# Nanobody binder to the RelE toxin: mutation log

The target is the addiction module toxin RelE from an Acidobacteriota bacterium; the chain shown may be one domain of it. RelE toxins are best known for cutting messenger RNA on the ribosome. The binder is a nanobody (VHH). All structures and binding effects on this page are computed predictions, and nothing here has been measured.

Target (RelE): MLEVMKYKQTIQDAASECGCRFQSVSEAQTGNGWKRYRVEYQKDSGRRERIFIYLFDKSTDASVKDDVVRGIRYQEELSQQIAAAVAESA
Starting nanobody: QVQLVETGGGLVQAGGSLRLSCATSGFNLGEDITGWYRQAPGKERELVASIFSFTYTIYADSVKGRFTISRDNAKNTISLEMNSLKPDDTAVYYCNIRSAEDGGKENWGQGTQVTVSS

Predicted starting complex, target first:
């Protein structure tokens, strides 16, 4: 069982707050004092996306929630910028 | 193609301030681990400050309260504001990005010299 799964409900709730649905989490990398996880989620459109979140010894439900929410917002910003650029070049 | 270019180093008197800047391209700064390291002559490279995500920033004990790391994702810039500089802060300062997408490969700039005179 991945260490991050103790925050599963927090991750699911954070994704829902952003209008998204949690799909899966996998371990991406371990460093000194931290672990990086790839979190996959689905948007209302059906499109799948992913973010990366981190666990530390001092991680809490609040810090994990913030990481997920800000990560999804950042990914959405990037997606909107790419879509706008493609539309203007077409 | 990825690039990291540090600027803002120089000579400053003790008690002074400097702002280092790292211009980046080819990275997703909001997802990556970003930071500043330094290396004084004859010493190992050491972490100065790092941003792991949107919620977690760490500092070396020796710089807490004096240095501030920041990141501007829209401008692809990582900055280090250094205040109350001491001669012991003299070193080459390196920008570092550990990319999320390439298995955690570290990417380094060429470095910028900071010299603090007494």
């Amino acid at each position: 069982m991945l260490e991050v799964m103790k925050y599963k409900q927090t991750i699911q709730d954070a994704a829902s707050e952003c209008g998204c649905r949690f799909q899966s989490v996998s371990e991406a990398q371990t460093g000194n004092g931290w672990k990086r996880y790839r979190v996959e989620y689905q948007k209302d459109s059906g499109r799948r996306e992913r973010i990366f979140i981190y666990l530390f010894d001092k991680s809490t439900d609040a810090s994990v929630k913030d990481d997920v929410v800000r990560g999804i917002r950042y990914q959405e910003e990037l997606s909107q910028q790419i879509a706008a650029a493609v539309a203007e070049s077409a | 193609q990825v690039q990291l270019v540090e600027t803002g180093g120089g000579l400053v008197q003790a008690g002074g301030s400097l702002r280092l800047s790292c211009a980046t391209s080819g990275f997703n700064l909001g997802e990556d681990i970003t930071g500043w390291y330094r290396q004084a002559p004859g010493k190992e490279r050491e972490l100065v400050a790092s941003i792991f995500s949107f919620t977690y920033t760490i500092y070396a004990d020796s710089v807490k309260g004096r240095f501030t790391i920041s990141r501007d994702n829209a401008k692809n810039t990582i900055s280090l504001e250094m205040n109350s500089l001491k001669p012991d802060d003299t070193a080459v300062y390196y920008c570092n990005i550990r990319s999320a997408e390439d298995g955690g490969k570290e990417n380094w700039g060429q470095g910028t010299q900071v010299t603090v005179s007494s």

Numbering runs sequentially along each chain, so nanobody positions do not follow an antibody numbering scheme.

The site on RelE combines strand residues W34, R36, R50, F52 and Y54, the loop residue F56, and the helix residues D67, R70, G71 and Y74. It is rich in aromatic rings and arginines, with one acidic residue, D67. In the starting model, nanobody CDR1 reaches the strands through E31 and I33, and G30 meets Y74. CDR2 places F52 against the aromatic strand surface and F54 against the helix. CDR3 lies along R36, and its E101 forms a salt bridge with target R50. The starting design is the first reference; each step compares a variant with the current one.

1. Step 1 combines two mutations, Y56L/S99G. In the reference, nanobody Y56 packs against target F56, while S99 makes a backbone hydrogen bond to R36. With both changes the modelled interaction gets weaker, and the reference stays. The model no longer settles on a dependable placement, so no new contacts can be read. Leucine lacks the aromatic ring that faced F56, which may matter, but the pair cannot be separated.

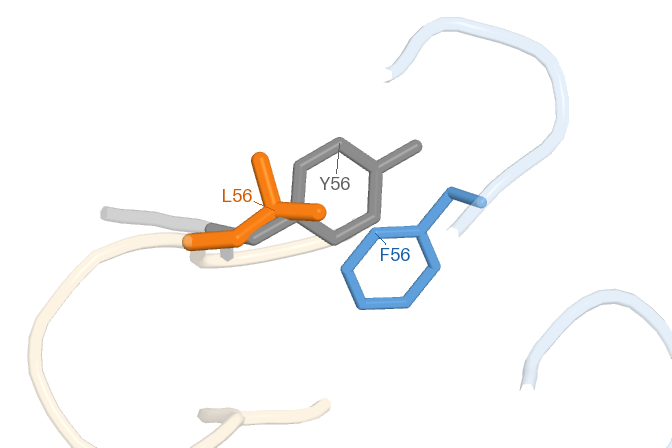
Y56L, with the old side chain in gray, the new one in orange and target F56 in blue. Throughout, dashed lines are the polar contacts of just the one model drawn; the discussion ignores those that don't recur across predictions.

2. F52N/T55N changes two CDR2 residues. Nanobody F52 covers target W34, Y54 and F56; T55 sits against D67. The modelled interaction comes out weaker, so the reference is kept. Again the prediction gives no reliable pose. A plausible reason is that polar asparagine is a poor substitute for phenylalanine on an aromatic surface, though T55N may contribute too.

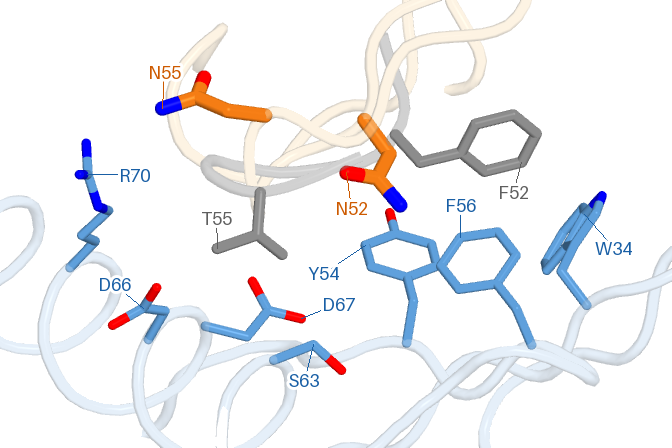
F52N/T55N laid onto the earlier design's pose, near target W34, Y54, F56 and D67.

3. The mutation here is I33P, in CDR1. I33 is a greasy contact for target W34, R36 and Y54. Proline in its place makes the modelled interaction weaker, and the reference does not change. The placement is too uncertain to show what P33 touches. Proline is smaller and stiffens the backbone, so it probably suits this buried loop position badly.

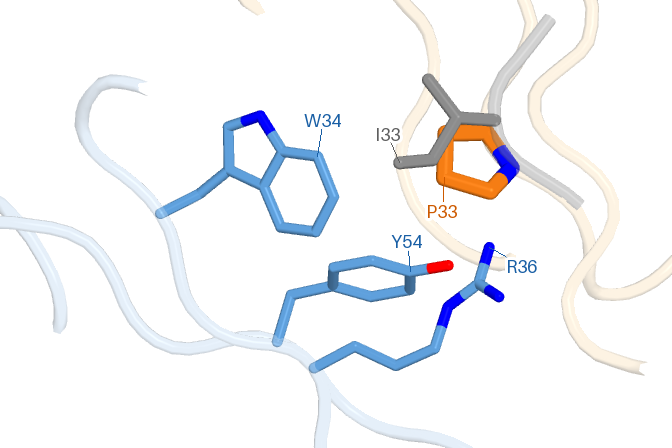
I33P, beside target W34, R36 and Y54.

4. Next comes F54S. Nanobody F54 lies on the target helix, against R70, G71 and Y74. The modelled interaction weakens with serine, and the reference carries on as before. No trustworthy pose emerges. Serine is small and polar, so it likely leaves uncovered the surface that the phenylalanine ring had filled.

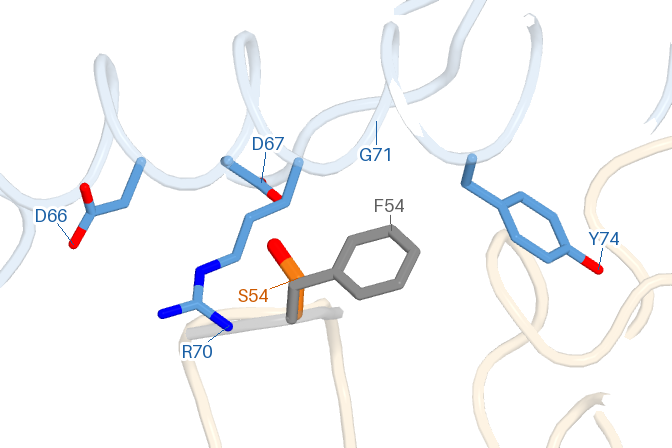
F54S laid onto the earlier design's pose, near target R70, G71 and Y74.

5. E31Q swaps an acid for its neutral amide. E31 forms a salt bridge with target R50, packs on F52 and makes a backbone hydrogen bond to Y54. The modelled interaction gets stronger, and the E31Q design becomes the reference. Q31 keeps the backbone bond to Y54 and the packing on F52, and adds packing on I51 and Y74. Its side chain also hydrogen-bonds to Q75 and to the backbone of F52. These extra contacts may repay the lost salt bridge, especially as nanobody E101 also pairs with R50 in the starting model.

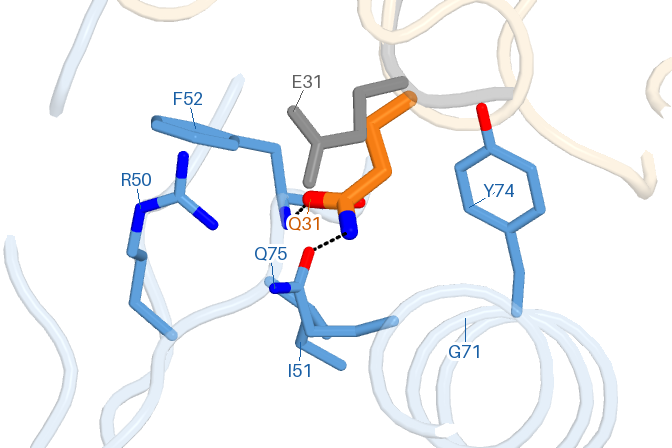
E31Q, among target R50, F52, Y74 and Q75.

6. G30Y/Q31W enlarges two neighbours in CDR1. G30 offers a backbone hydrogen bond to target Y74, and Q31 has the set of contacts just described. The modelled interaction is essentially unchanged, so the reference stays. Y30 packs on Y74 and its side chain hydrogen-bonds to the backbone of R70. W31 keeps its packing and its backbone bond to Y54 but loses the side-chain hydrogen bonds, while nanobody F54 and N73 let go of Y74. Gains and losses seem to offset each other.

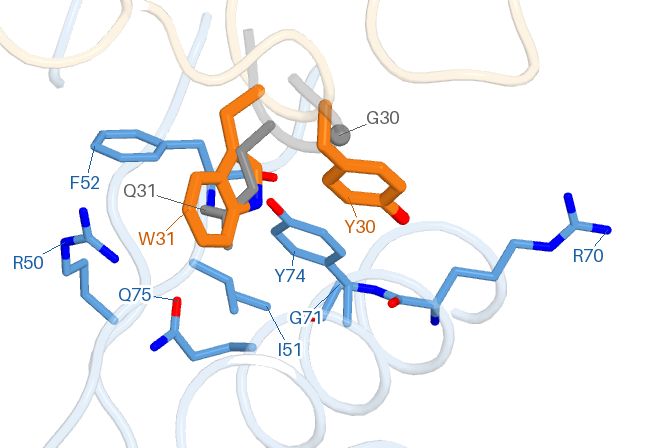
G30Y/Q31W, near target F52, R70, Y74 and Q75.

7. F52L is tried alone. Nanobody F52 still packs on target W34, Y54 and F56. This time the modelled interaction gets much weaker, leaving the reference in place. The pose is not dependable, so L52 has no readable contacts. Leucine is greasy but has no ring, which may be a poor match for three aromatic neighbours.

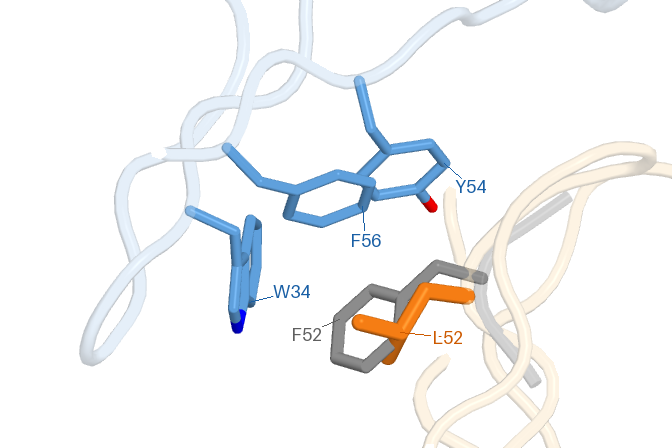
F52L, facing target W34, Y54 and F56.

8. In CDR3, G104Y puts a large ring where there was no side chain. G104 makes only marginal contact with target Q29 and R36. The modelled interaction becomes much weaker, and the reference is retained. The model finds no settled arrangement. Tyrosine may simply be too bulky for a spot where glycine lies close to the target.

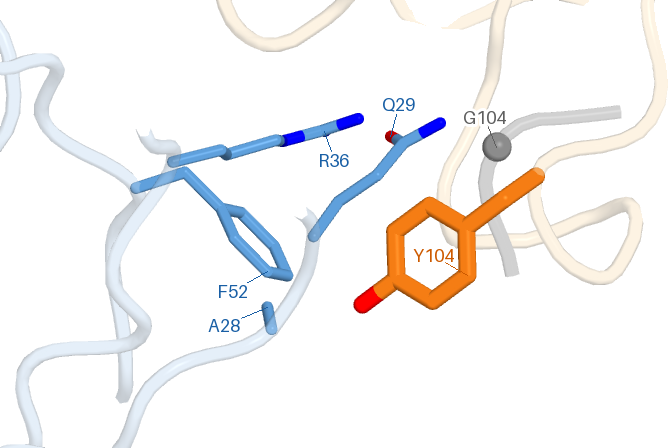
G104Y, close to target Q29 and R36.

9. D32T/G104D pairs a CDR1 mutation with one in CDR3. D32 grazes target R36 and Y54; G104 grazes Q29 and R36. The modelled interaction is weaker, and the reference holds. T32 has no steady contact, whereas D104 forms a salt bridge with R36. Elsewhere N28 reaches L78 and E101 packs on R50, but Q31 loses its contacts with F52, Y54 and Y74. The disturbed Q31 contacts may outweigh the new charge pair.

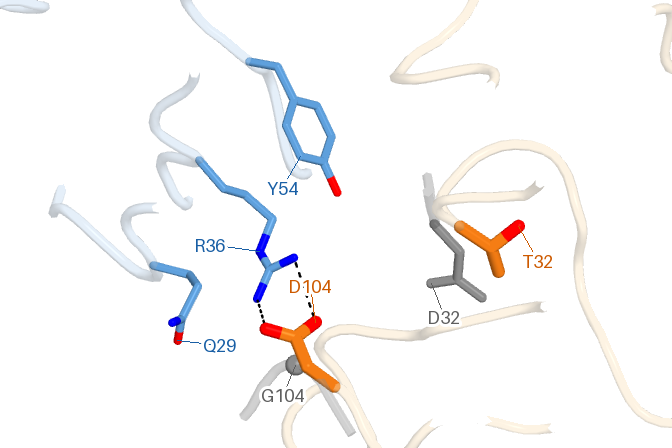
D32T/G104D, near target Q29, R36 and Y54.

10. R98N removes a positive charge from CDR3. R98 packs on target W34 and makes a backbone hydrogen bond to R36. The modelled interaction gets much stronger, and this design, carrying E31Q and R98N, is the new reference. N98 keeps the backbone bond and adds a side-chain hydrogen bond to R36, though S99 loses its own. Taking one arginine away from another probably relieves repulsion.

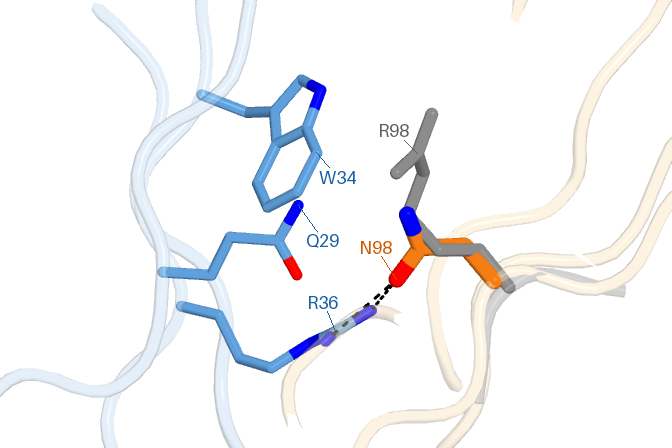
R98N, with target Q29, W34 and R36.

11. G30L tests a greasy side chain at the CDR1 glycine, whose backbone hydrogen-bonds to target Y74. The modelled interaction gets weaker; the reference remains. L30 packs on Y74 but no longer makes that hydrogen bond. Q31 also loses its bond to Q75, and N73 its packing on Y74. Leucine cannot form side-chain hydrogen bonds to make up for these losses.

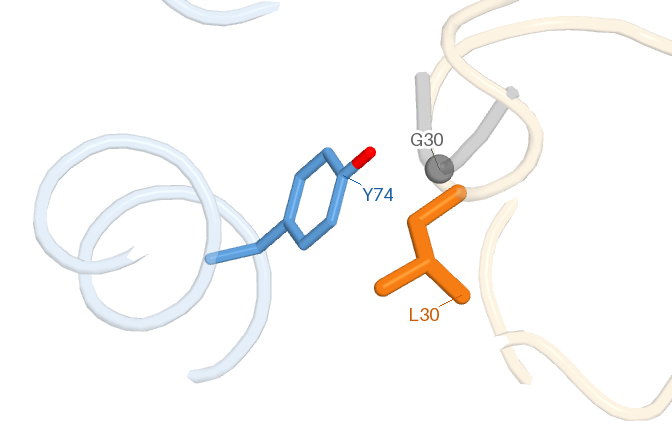
G30L, against target Y74.

12. I58K/N98E introduces two charges. I58 has no steady contact with the target, and N98 hydrogen-bonds to R36 through both backbone and side chain. The modelled interaction turns much weaker, so the reference is kept. K58 packs on W34. E98 forms a salt bridge with R36 and hydrogen bonds to N32 and to the backbone of G31, while E101 pairs with R38. Only the packing of Q31 on target F52 is lost elsewhere. These contacts do not explain so large a drop.

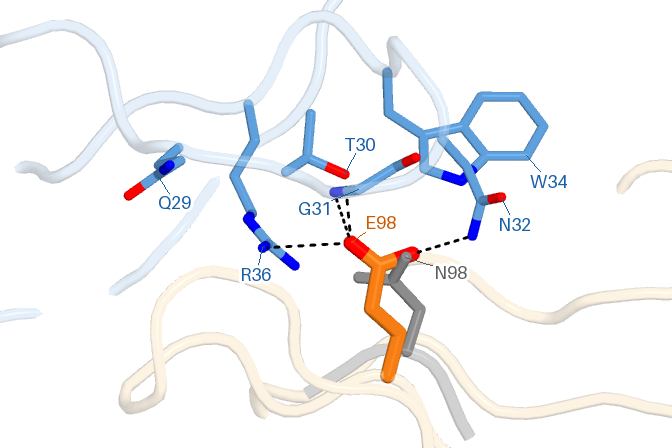
N98E, among target G31, N32, W34 and R36.

13. Y56H is a single change at the CDR2 residue that packs on target F56. The modelled interaction stays about level, and the reference is not replaced. H56 packs on F56 as well. Both side chains are aromatic, which probably explains why the exchange costs so little.

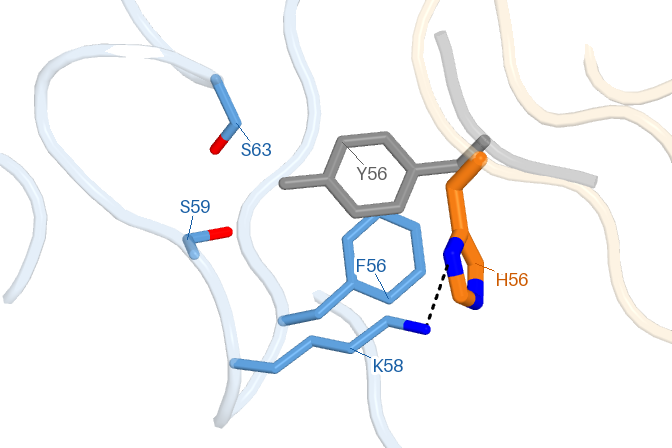
Y56H, near target F56, K58 and S59.

14. D32M/F54M places two methionines. D32 only grazes target Y54, while nanobody F54 packs on R70, G71 and Y74. The modelled interaction gets much weaker, and the reference stands. M32 grazes Y54 in the same way; M54 keeps R70 and Y74 but loses G71, and E101 no longer packs on target F52. Losing the ring at position 54 may be part of the cost, though the two mutations are not separated.

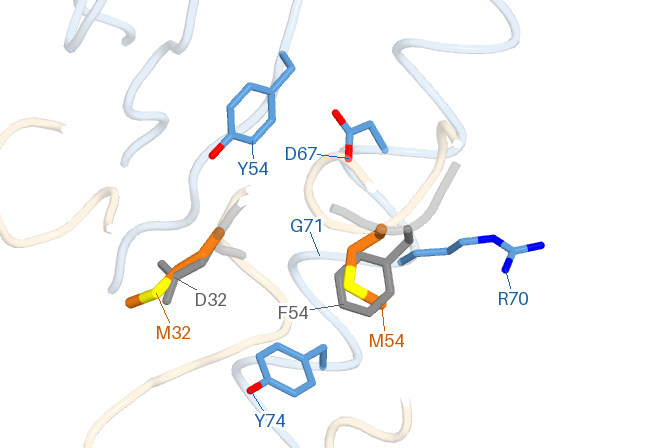
D32M/F54M, near target Y54, R70, G71 and Y74.

15. S53R lengthens a small CDR2 residue. S53 packs on target Y54 and hydrogen-bonds to D67. With arginine the modelled interaction is weaker, and the reference continues. R53 gains a salt bridge with D67 and hydrogen bonds to the backbones of F52 and D67, and still packs on Y54. Q31, however, loses I51 and Y74. The larger side chain may fit at the expense of its neighbour.

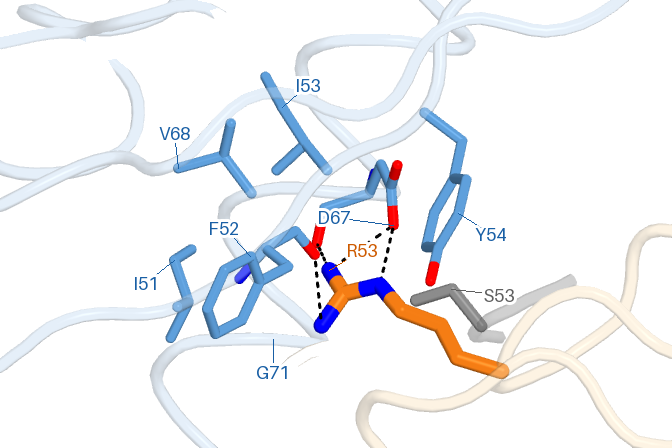
S53R, near target F52, Y54 and D67.

16. F52L returns, now in a reference that carries N98 instead of R98. Nanobody F52 packs on target W34, Y54 and F56, as before. The modelled interaction is practically the same, so the reference is unchanged. L52 keeps only W34, but F54 gains a backbone hydrogen bond to D67 and N98 packs on W34. Those gains may compensate for the smaller side chain.

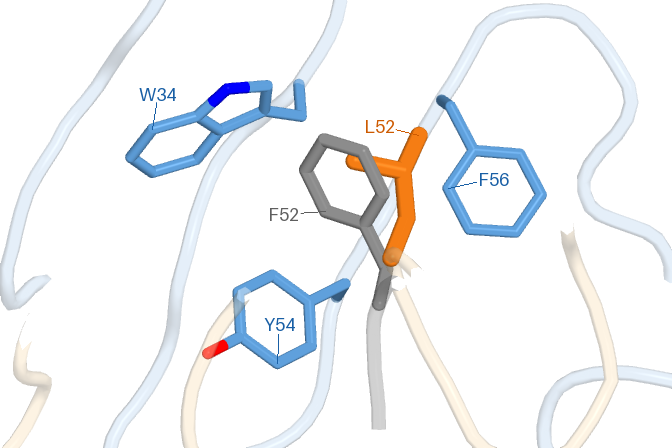
F52L in the later reference, facing target W34, Y54 and F56.

17. Y56R/E101D joins a CDR2 mutation to a CDR3 one. Y56 packs on target F56; E101 forms a salt bridge with R50 and packs on F52. The modelled interaction gets stronger, and this design becomes the reference. R56 and D101 repeat the contacts of the residues they replace. The additions lie elsewhere: N28 hydrogen-bonds to Q75, and T55 packs on Y54 and F56. The contacts do not show which mutation is responsible.

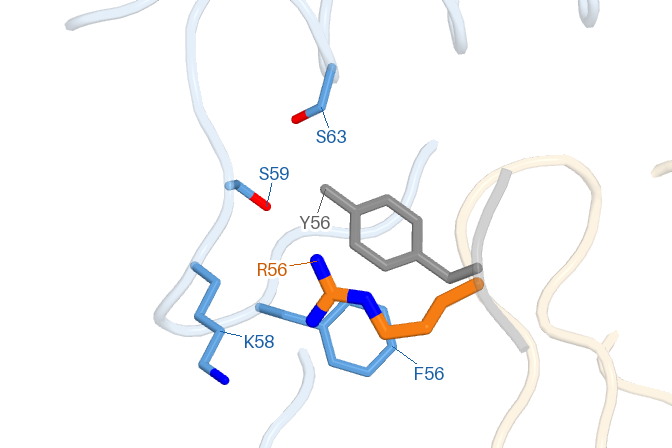
Y56R, near target F56, K58 and S59.

18. F54L tries another greasy residue on the helix. Nanobody F54 packs on target R70, G71 and Y74 and makes a backbone hydrogen bond to R70. The modelled interaction gets weaker, and the reference stays. L54 keeps the backbone bond and the packing on R70 and Y74 but loses G71. N28 drops its bond to Q75, and T55 its contacts with Y54 and F56. Leucine probably covers less of the helix than the flat ring does.

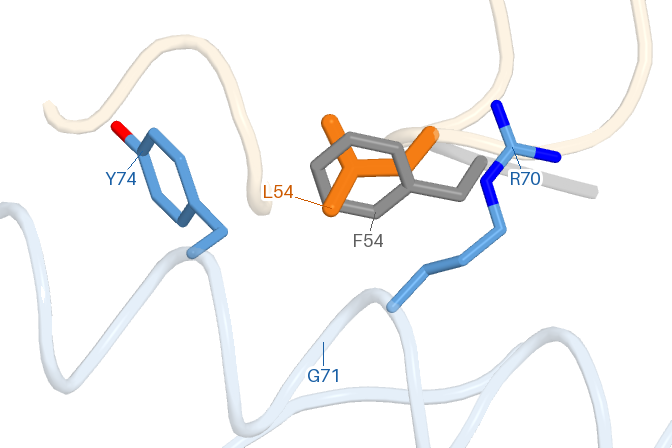
F54L, against target R70, G71 and Y74.

The best design overall is therefore the reference from step 17, which carries E31Q, R98N, Y56R and E101D. Its modelled interaction is much stronger than that of the starting nanobody, and its predicted interface is confident.

Final nanobody: QVQLVETGGGLVQAGGSLRLSCATSGFNLGQDITGWYRQAPGKERELVASIFSFTRTIYADSVKGRFTISRDNAKNTISLEMNSLKPDDTAVYYCNINSADDGGKENWGQGTQVTVSS

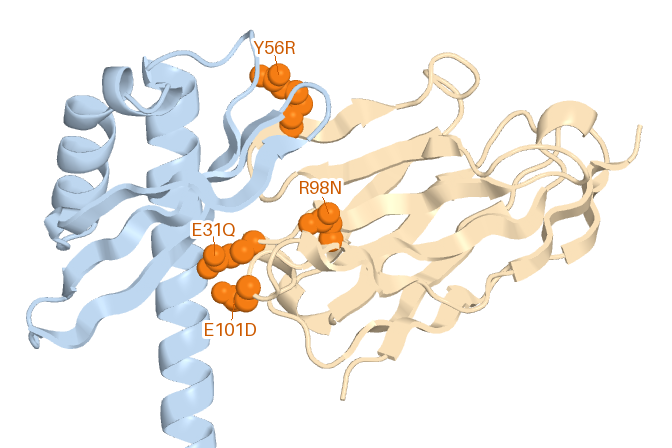
The whole final complex, with the target in pale blue, the binder in pale orange and the side chains that differ from the start as orange spheres.

What this target wants from a binder, as far as the predictions go, is an aromatic and largely uncharged surface with a well-placed acid. Nanobody position 54 is the clearest case: phenylalanine is favored against R70, G71 and Y74, and serine and leucine each weaken the model, as does methionine in a pair. At position 52, phenylalanine is the safe choice over W34, Y54 and F56. Leucine there is costly beside R98 but tolerated beside N98, so that lesson depends on context. Position 33 favors isoleucine over proline; no other residue is tested.

Around the arginines, the predictions favor hydrogen bonds at positions 31 and 98 and an acid at 101. Glutamine at 31 beats glutamate, and asparagine at 98 clearly beats arginine next to R36. At 101, glutamate and aspartate both pair with R50, but aspartate is tested only together with Y56R. Position 56 accepts tyrosine or histidine, and arginine within that same pair; each packs on F56.

Small residues are favored at 30, 53 and 104. Leucine at 30, arginine at 53 and tyrosine at 104 all weaken the model, although tyrosine at 30 is neutral when paired with Q31W. An added salt bridge is no guarantee either: those gained with S53R, and in the pairs containing G104D and N98E, all come with a weaker modelled interaction. The predictions favor keeping the existing packing and hydrogen bonds intact over adding charge or bulk.